User: My target is an aminotransferase from Pseudomonadota: MSTTTTPAFEIDVRTIPPYERHARIFGQFDDLEIGQALVIVNDHDPVPLHRQFDARSPGQFQWNYLQAGPQLWRVQIDKVASQADSGGGCCSGGACG

The starting design is an 84-residue minibinder: SGAWEEAERLVEEIKNAKKGPAAENFANNVQDYFSWAIAVRHNKKEARIARRLMEKGVREEEGPIISKELADRILAMFDKILNQ

The two are predicted to dock like this:
Amino acid sequence: MSTTTTPAFEIDVRTIPPYERHARIFGQFDDLEIGQALVIVNDHDPVPLHRQFDARSPGQFQWNYLQAGPQLWRVQIDKVASQADSGGGCCSGGACG
Amino acid sequence: SGAWEEAERLVEEIKNAKKGPAAENFANNVQDYFSWAIAVRHNKKEARIARRLMEKGVREEEGPIISKELADRILAMFDKILNQ
Repeated sequence: MSTTTTPAFEIDVRTIPPYERHARIFGQFDDLEIGQALVIVNDHDPVPLHRQFDARSPGQFQWNYLQAGPQLWRVQIDKVASQADSGGGCCSGGACG
Repeated sequence: SGAWEEAERLVEEIKNAKKGPAAENFANNVQDYFSWAIAVRHNKKEARIARRLMEKGVREEEGPIISKELADRILAMFDKILNQ
């Protein structure tokens, strides 16, 4: 039993026509509640998507690679309360690298 | 549309002209930028943002992975999609 809803809506963009991907991804992200997450499955590092999130929702998401290639990329995007950056991400106990 | 078909062919051209994982990843990212253009072409504000960020991403690879001429072709194709 999970003590939190594990709210990862998984979107496999490899199965979505390229022209629908933006709407599907941001539509789902916008529907998330704070604390929920979206998992993107892709065949390459989705750098443009990361830039889109930075431009649209600065400080309102966290970007975490669950799997970083080389052939399969899984990125978890958490919806968070607005923050300038992770407040404790590199303090001392972090795997900052 | 004919612009999207041209965009897809340019992506394949990049993949075929430059071998290796870095070039392939770049070509796939170029396809993602073109897809972004399609998604926002009817929203002038969003299209402007996408254009600037795409240009930044493409120009960062100018020199290491792609020539200036190829970068210019990619940007021109992006603009063509936005004018659809």

How does it sit?

Model: All structures and binding outcomes here are predicted, not measured. The binder's second helix supplies most contacts. Its Asn29, Asp32 and Tyr33 gather around target Pro48, while its Trp36 and Ala39 meet target His22. From the third helix, Glu60 forms a salt bridge with target Arg51. Each replacement is made in the binder and judged against the parent sequence, the best design so far.

User: What does p.Tyr33Trp do?

Model: Computed binding is about the same, so Tyr33 stays. Either ring rests on target Pro48, although tryptophan gives up the hydrogen bond to target Arg51.

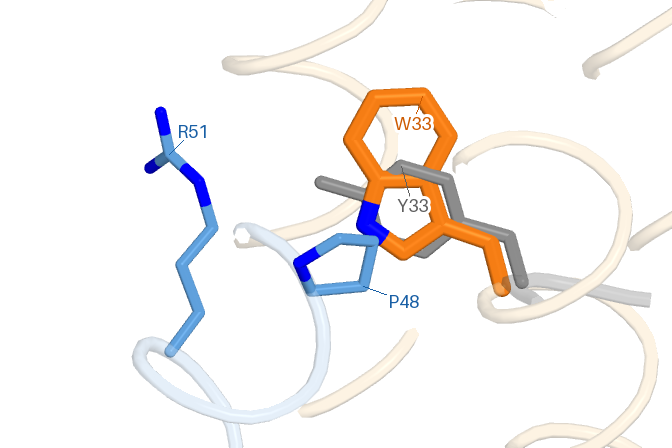
The p.Tyr33Trp replacement beside target Pro48 and Arg51, with the old side chain gray, the new one orange and target residues blue. Throughout, dashed lines are the polar contacts of just the one model drawn; the text goes by what most predictions agree on, which may be fewer bonds.

User: And p.Ile49Asn?

Model: Computed binding holds level, and the parent sequence stands. Ile49 only grazes target Ala55, so asparagine's lack of a lasting contact probably costs little.

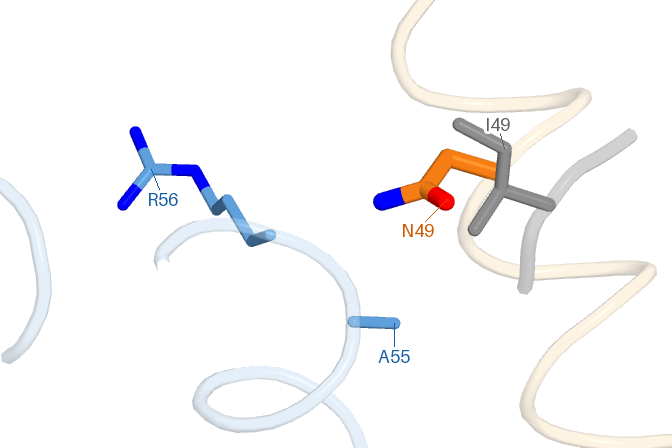
The p.Ile49Asn replacement with target Ala55 and Arg56.

User: What about p.Trp36His with p.Ile38Lys?

Model: This design is expected to be a weaker binder and is dropped. Trp36 lies against target His22 and Gln52, and Ile38 against target Tyr19, but the variant cannot be placed reliably. Losing hydrophobic surface at either position might be responsible.

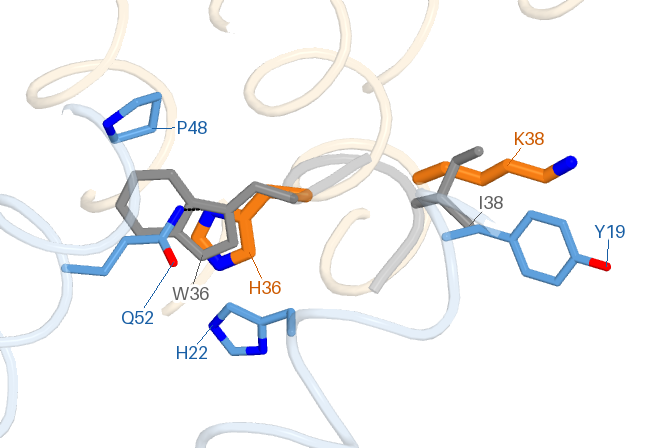
Both p.Trp36His and p.Ile38Lys with target Tyr19, His22 and Gln52.

User: How about p.Asn28Gly with p.Ala39Met?

Model: Computed binding goes up, making this the parent sequence. Alanine reaches only target His22, whereas methionine also reaches Ala23 and Phe26, plausibly burying more nonpolar surface. Gly28 trades asparagine's packing against target His44 for a backbone hydrogen bond. Neither replacement can be credited alone.

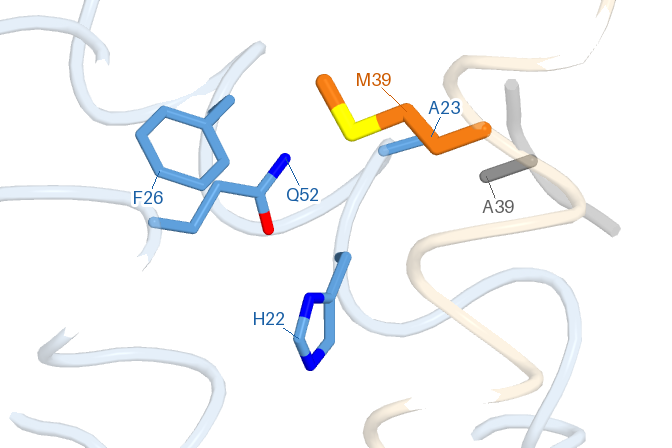
The p.Ala39Met replacement with target His22, Ala23 and Phe26.

User: And p.Ile38Leu with p.Glu60Leu?

Model: Computed binding goes down, so neither is kept. Leu38 still meets target Tyr19, but uncharged Leu60 loses the salt bridge to target Arg51. That loss is a plausible cause, though it is not isolated.

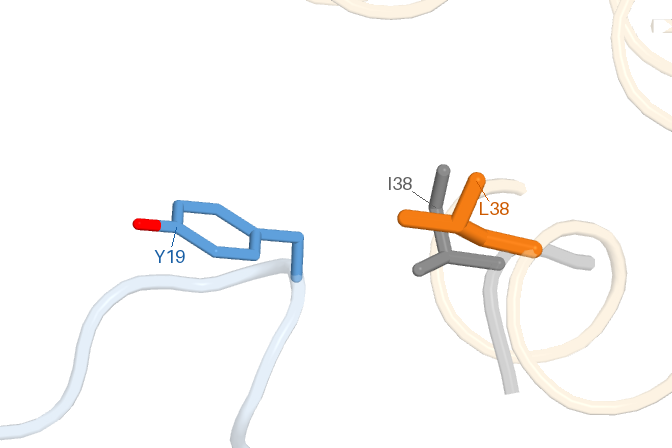
The p.Ile38Leu replacement with target Tyr19.

User: What comes of p.Asn25Asp with p.Ile38Val?

Model: The design is expected to be a stronger binder, and both carry forward. Asp25 loses a hydrogen bond to the backbone of target Asp45, and Val38 only brushes target Tyr19, which hardly explains the gain. It may arise elsewhere, as binder Ser35 now nestles against target His22 and hydrogen-bonds to its backbone.

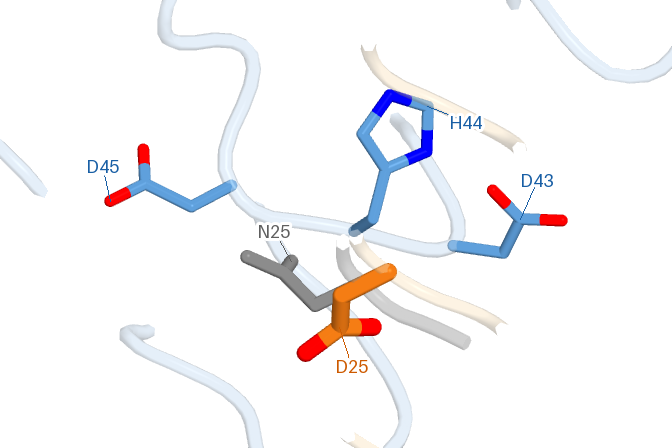
The p.Asn25Asp replacement with target Asp43, His44 and Asp45.

User: What about p.Tyr33Asp with p.Ser35Asn?

Model: Computed binding goes down sharply, and the pair is discarded. In the parent sequence, Tyr33 engages target Pro48 and Arg51, while Ser35 hydrogen-bonds to the target backbone. The ring or the small hydroxyl side chain may matter, but the variant's placement is too uncertain to tell.

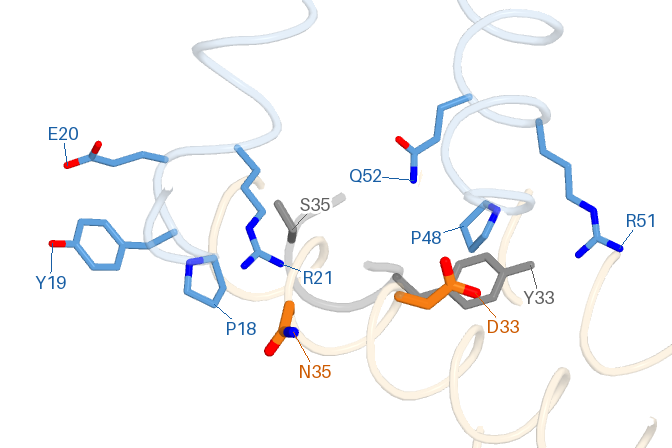
Both p.Tyr33Asp and p.Ser35Asn with target Pro18, Arg21, Pro48 and Arg51.

User: And p.Gly57Ser?

Model: Computed binding goes up, so Ser57 joins the parent sequence. Like glycine, it only skims target Arg51, but binder Glu61 gains a salt bridge to that arginine. Serine may steady the third helix, since glycine makes helices flexible.

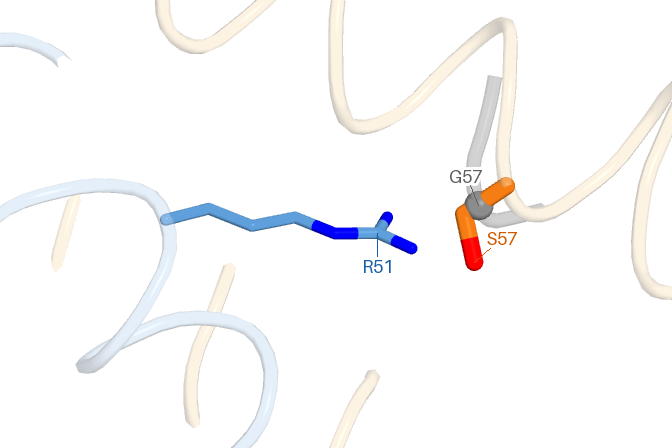
The p.Gly57Ser replacement with target Arg51.

User: How do p.Asp32Phe and p.Ile49Lys fare together?

Model: A much weaker binder is expected, and neither is retained. No dependable arrangement emerges. Asp32 hydrogen-bonds to target His44 beside Pro48, which a bulky phenyl ring could not do. Ile49 has little target contact, making position 32 the likelier cause.

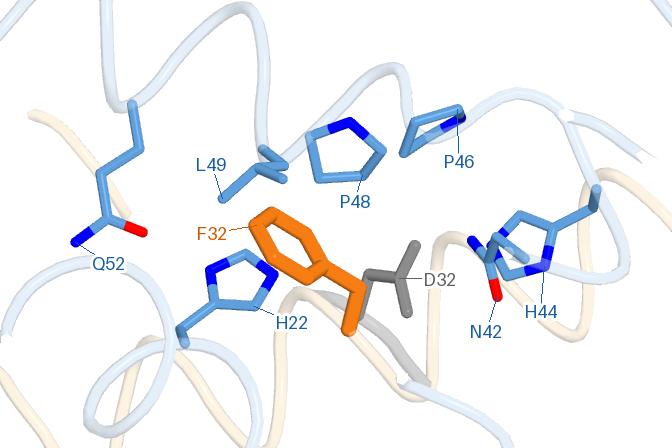
The p.Asp32Phe variant laid onto the earlier design's pose, with target His44 and Pro48.

User: What does p.Leu53Val do?

Model: Computed binding goes down steeply, so Leu53 stays. Both side chains make only glancing contact with target Arg51, which leaves the drop unexplained locally. Binder Trp36 loses its packing against target Pro48 and Arg51, so leucine may help position it.

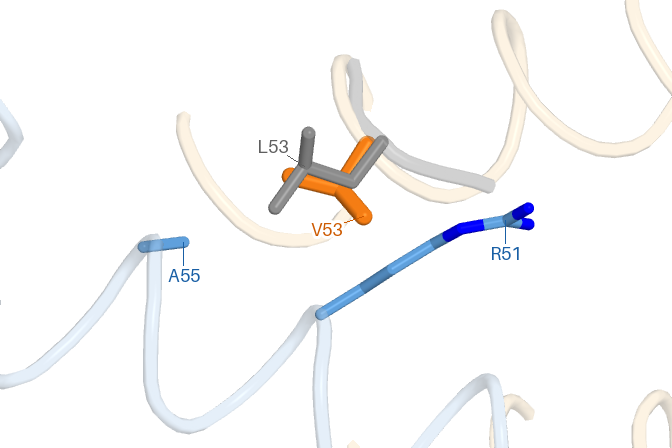
The p.Leu53Val replacement with target Arg51 and Ala55, the old binder laid onto the new pose.

User: And p.Trp36Tyr with p.Met39Ala?

Model: This is expected to be a far weaker binder and is set aside. Tyr36 meets target His22 and Gln52 but lacks tryptophan's contacts with Pro48 and Arg51. Ala39 no longer reaches target Ala23 or Phe26. Both side chains shrink, probably leaving the interface less well filled.

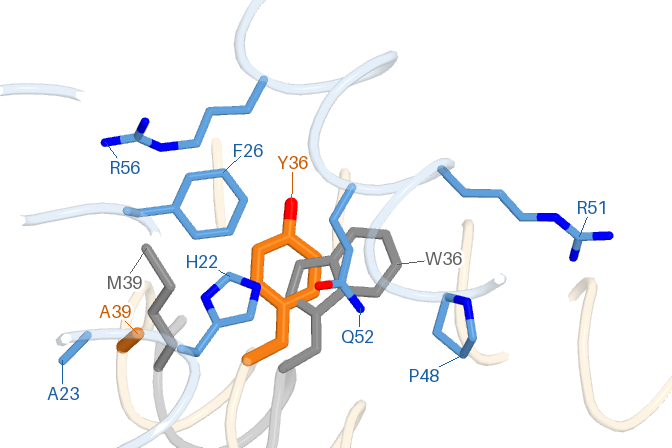
Both p.Trp36Tyr and p.Met39Ala with target His22, Phe26, Pro48 and Gln52.

User: How about p.Ser35Trp with p.Val40Lys?

Model: Computed binding goes down a long way, leaving the parent sequence unchanged. Trp35 leans on target Pro18 and Tyr19 but forfeits serine's hydrogen bonds to the target backbone. Lys40 reaches target His22, whereas valine just brushes Gln52. The added contacts apparently fail to compensate.

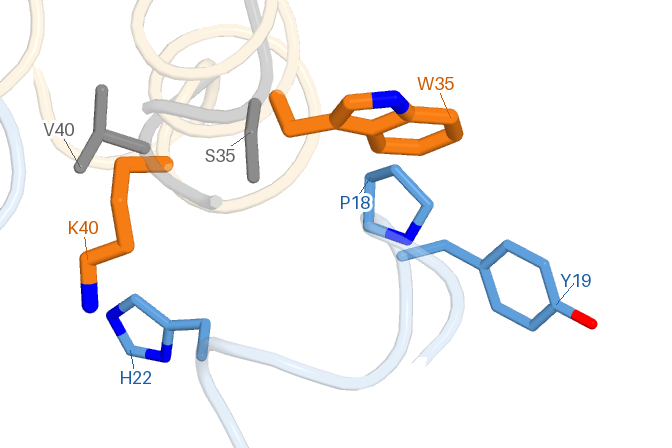
Both p.Ser35Trp and p.Val40Lys with target Pro18, Tyr19 and His22, the old binder laid onto the new pose.

User: What about p.Asp32Pro with p.Glu61Phe?

Model: The design is expected to be a much weaker binder and is not kept. Its position on the target is unresolved. The replacements remove the polar partners of target His44 and Arg51, and proline may also distort the binder's second helix.

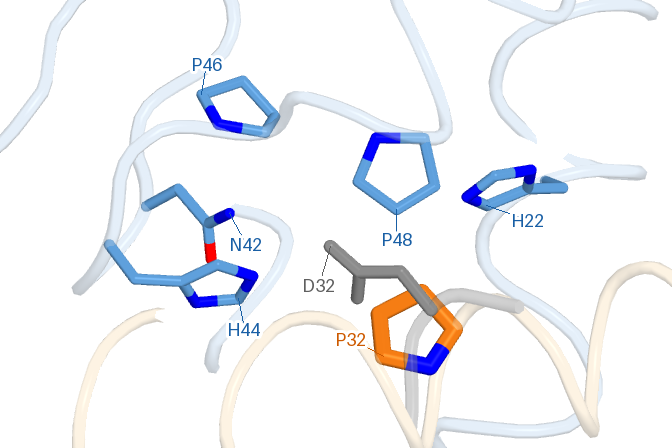
The p.Asp32Pro variant laid onto the earlier design's pose, with target His44 and Pro48.

User: And p.Met39Trp?

Model: Computed binding goes down markedly, so Met39 remains. Tryptophan keeps target His22 and Ala23 but misses Phe26, and binder Ser35 loses hold of target His22. A flexible chain seems to fit this patch better than a broad, rigid ring.

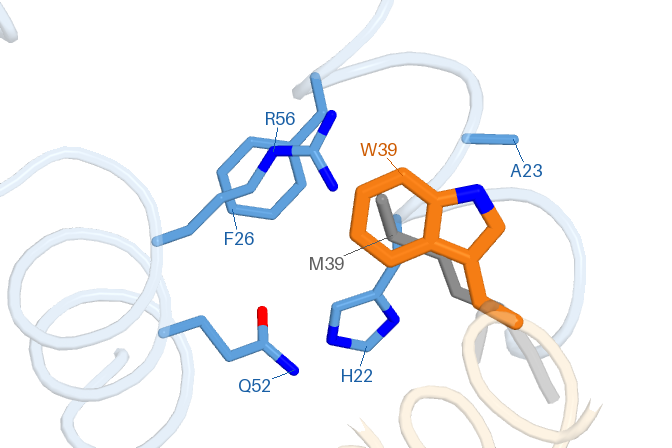
The p.Met39Trp replacement with target His22, Ala23 and Phe26.

User: What does p.Asp32Asn do?

Model: A far weaker binder is expected, so Asp32 stays. Asparagine hydrogen-bonds to target His22 and Gln52 instead of His44, while binder Tyr33 and Ser35 lose their bonds to target Arg51 and His22, respectively. Size hardly changes, so aspartate's charge or hydrogen-bonding pattern probably matters.

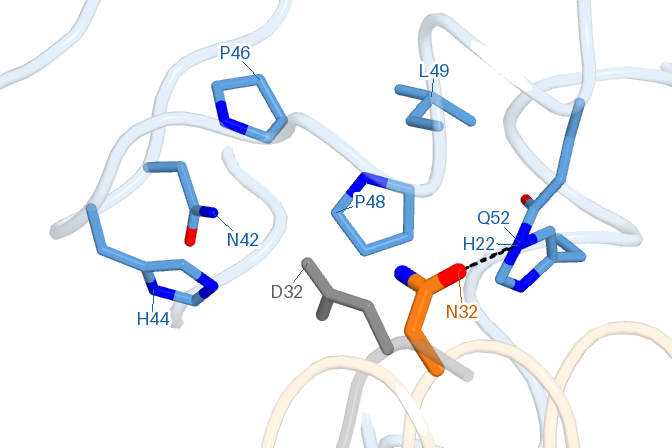
The p.Asp32Asn replacement with target His22, His44 and Gln52.

User: And p.Gly28Ala?

Model: Computed binding goes up, and Ala28 enters the parent sequence. Glycine by now scarcely reaches target His44, whereas alanine sits against it. Binder Glu46 also gains a salt bridge to target Arg56. The methyl group may fill a small gap while stabilizing the helix.

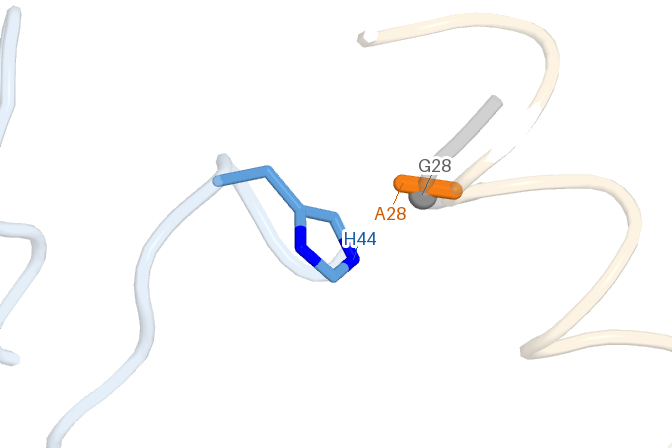
The p.Gly28Ala replacement with target His44.

User: How about p.Ala28His with p.Asn29Tyr?

Model: Computed binding goes down heavily, and neither is adopted. His28 adds a hydrogen bond to target His44, and Tyr29 keeps contact with target Pro48. However, binder Asp32 switches from target His44 to His22 and Gln52, and binder Tyr33 loses its bond to target Arg51. The larger side chains may displace their neighbors.

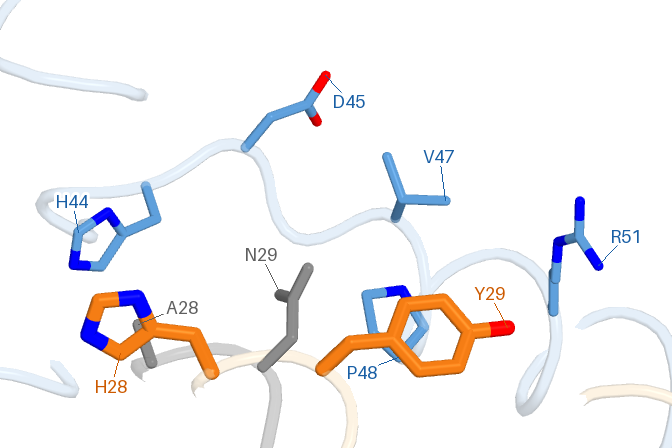
Both p.Ala28His and p.Asn29Tyr with target His44 and Pro48.

User: Which design is best overall?

Model: It carries p.Asn25Asp, p.Asn28Ala, p.Ile38Val, p.Ala39Met and p.Gly57Ser relative to the start. It is expected to be a much stronger binder than the starting design, and its interface is predicted with confidence.

Its sequence is: SGAWEEAERLVEEIKNAKKGPAAEDFAANVQDYFSWAVMVRHNKKEARIARRLMEKSVREEEGPIISKELADRILAMFDKILNQ

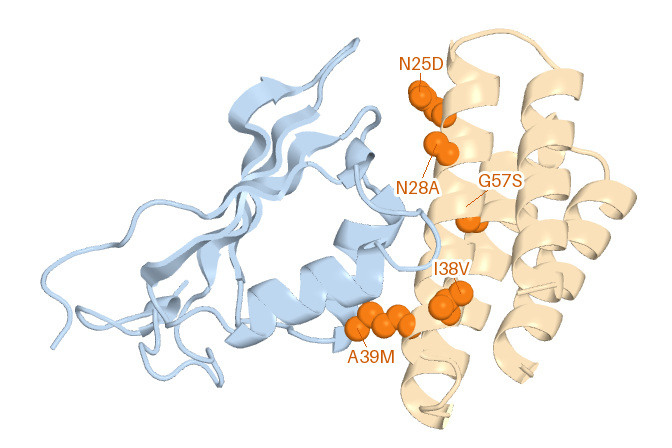
The whole final complex, with the target pale blue, the binder pale orange and side chains that differ from the start as orange spheres.

User: What does this target want from a binder?

Model: The predictions favor a helix with closely fitted side chains: a small alanine at 28 and aspartate at 32 against target His44, serine at 35 bonding to the backbone of target Pro18 and His22, and flexible methionine at 39 reaching target Phe26. Around target Pro48, they favor tryptophan at 36 and an aromatic ring at 33, either tyrosine or tryptophan. On the third helix, they favor keeping Leu53 and Ser57, with glutamates facing target Arg51 and Arg56.

Single replacements argue against asparagine at 32, tryptophan at 39 and valine at 53. Paired replacements suggest, less firmly, avoiding added bulk at 28, 29 and 35 or smaller rings at 36. In these predictions, a new contact seldom helps when it comes at the expense of those made by binder Asp32, Ser35 or Trp36.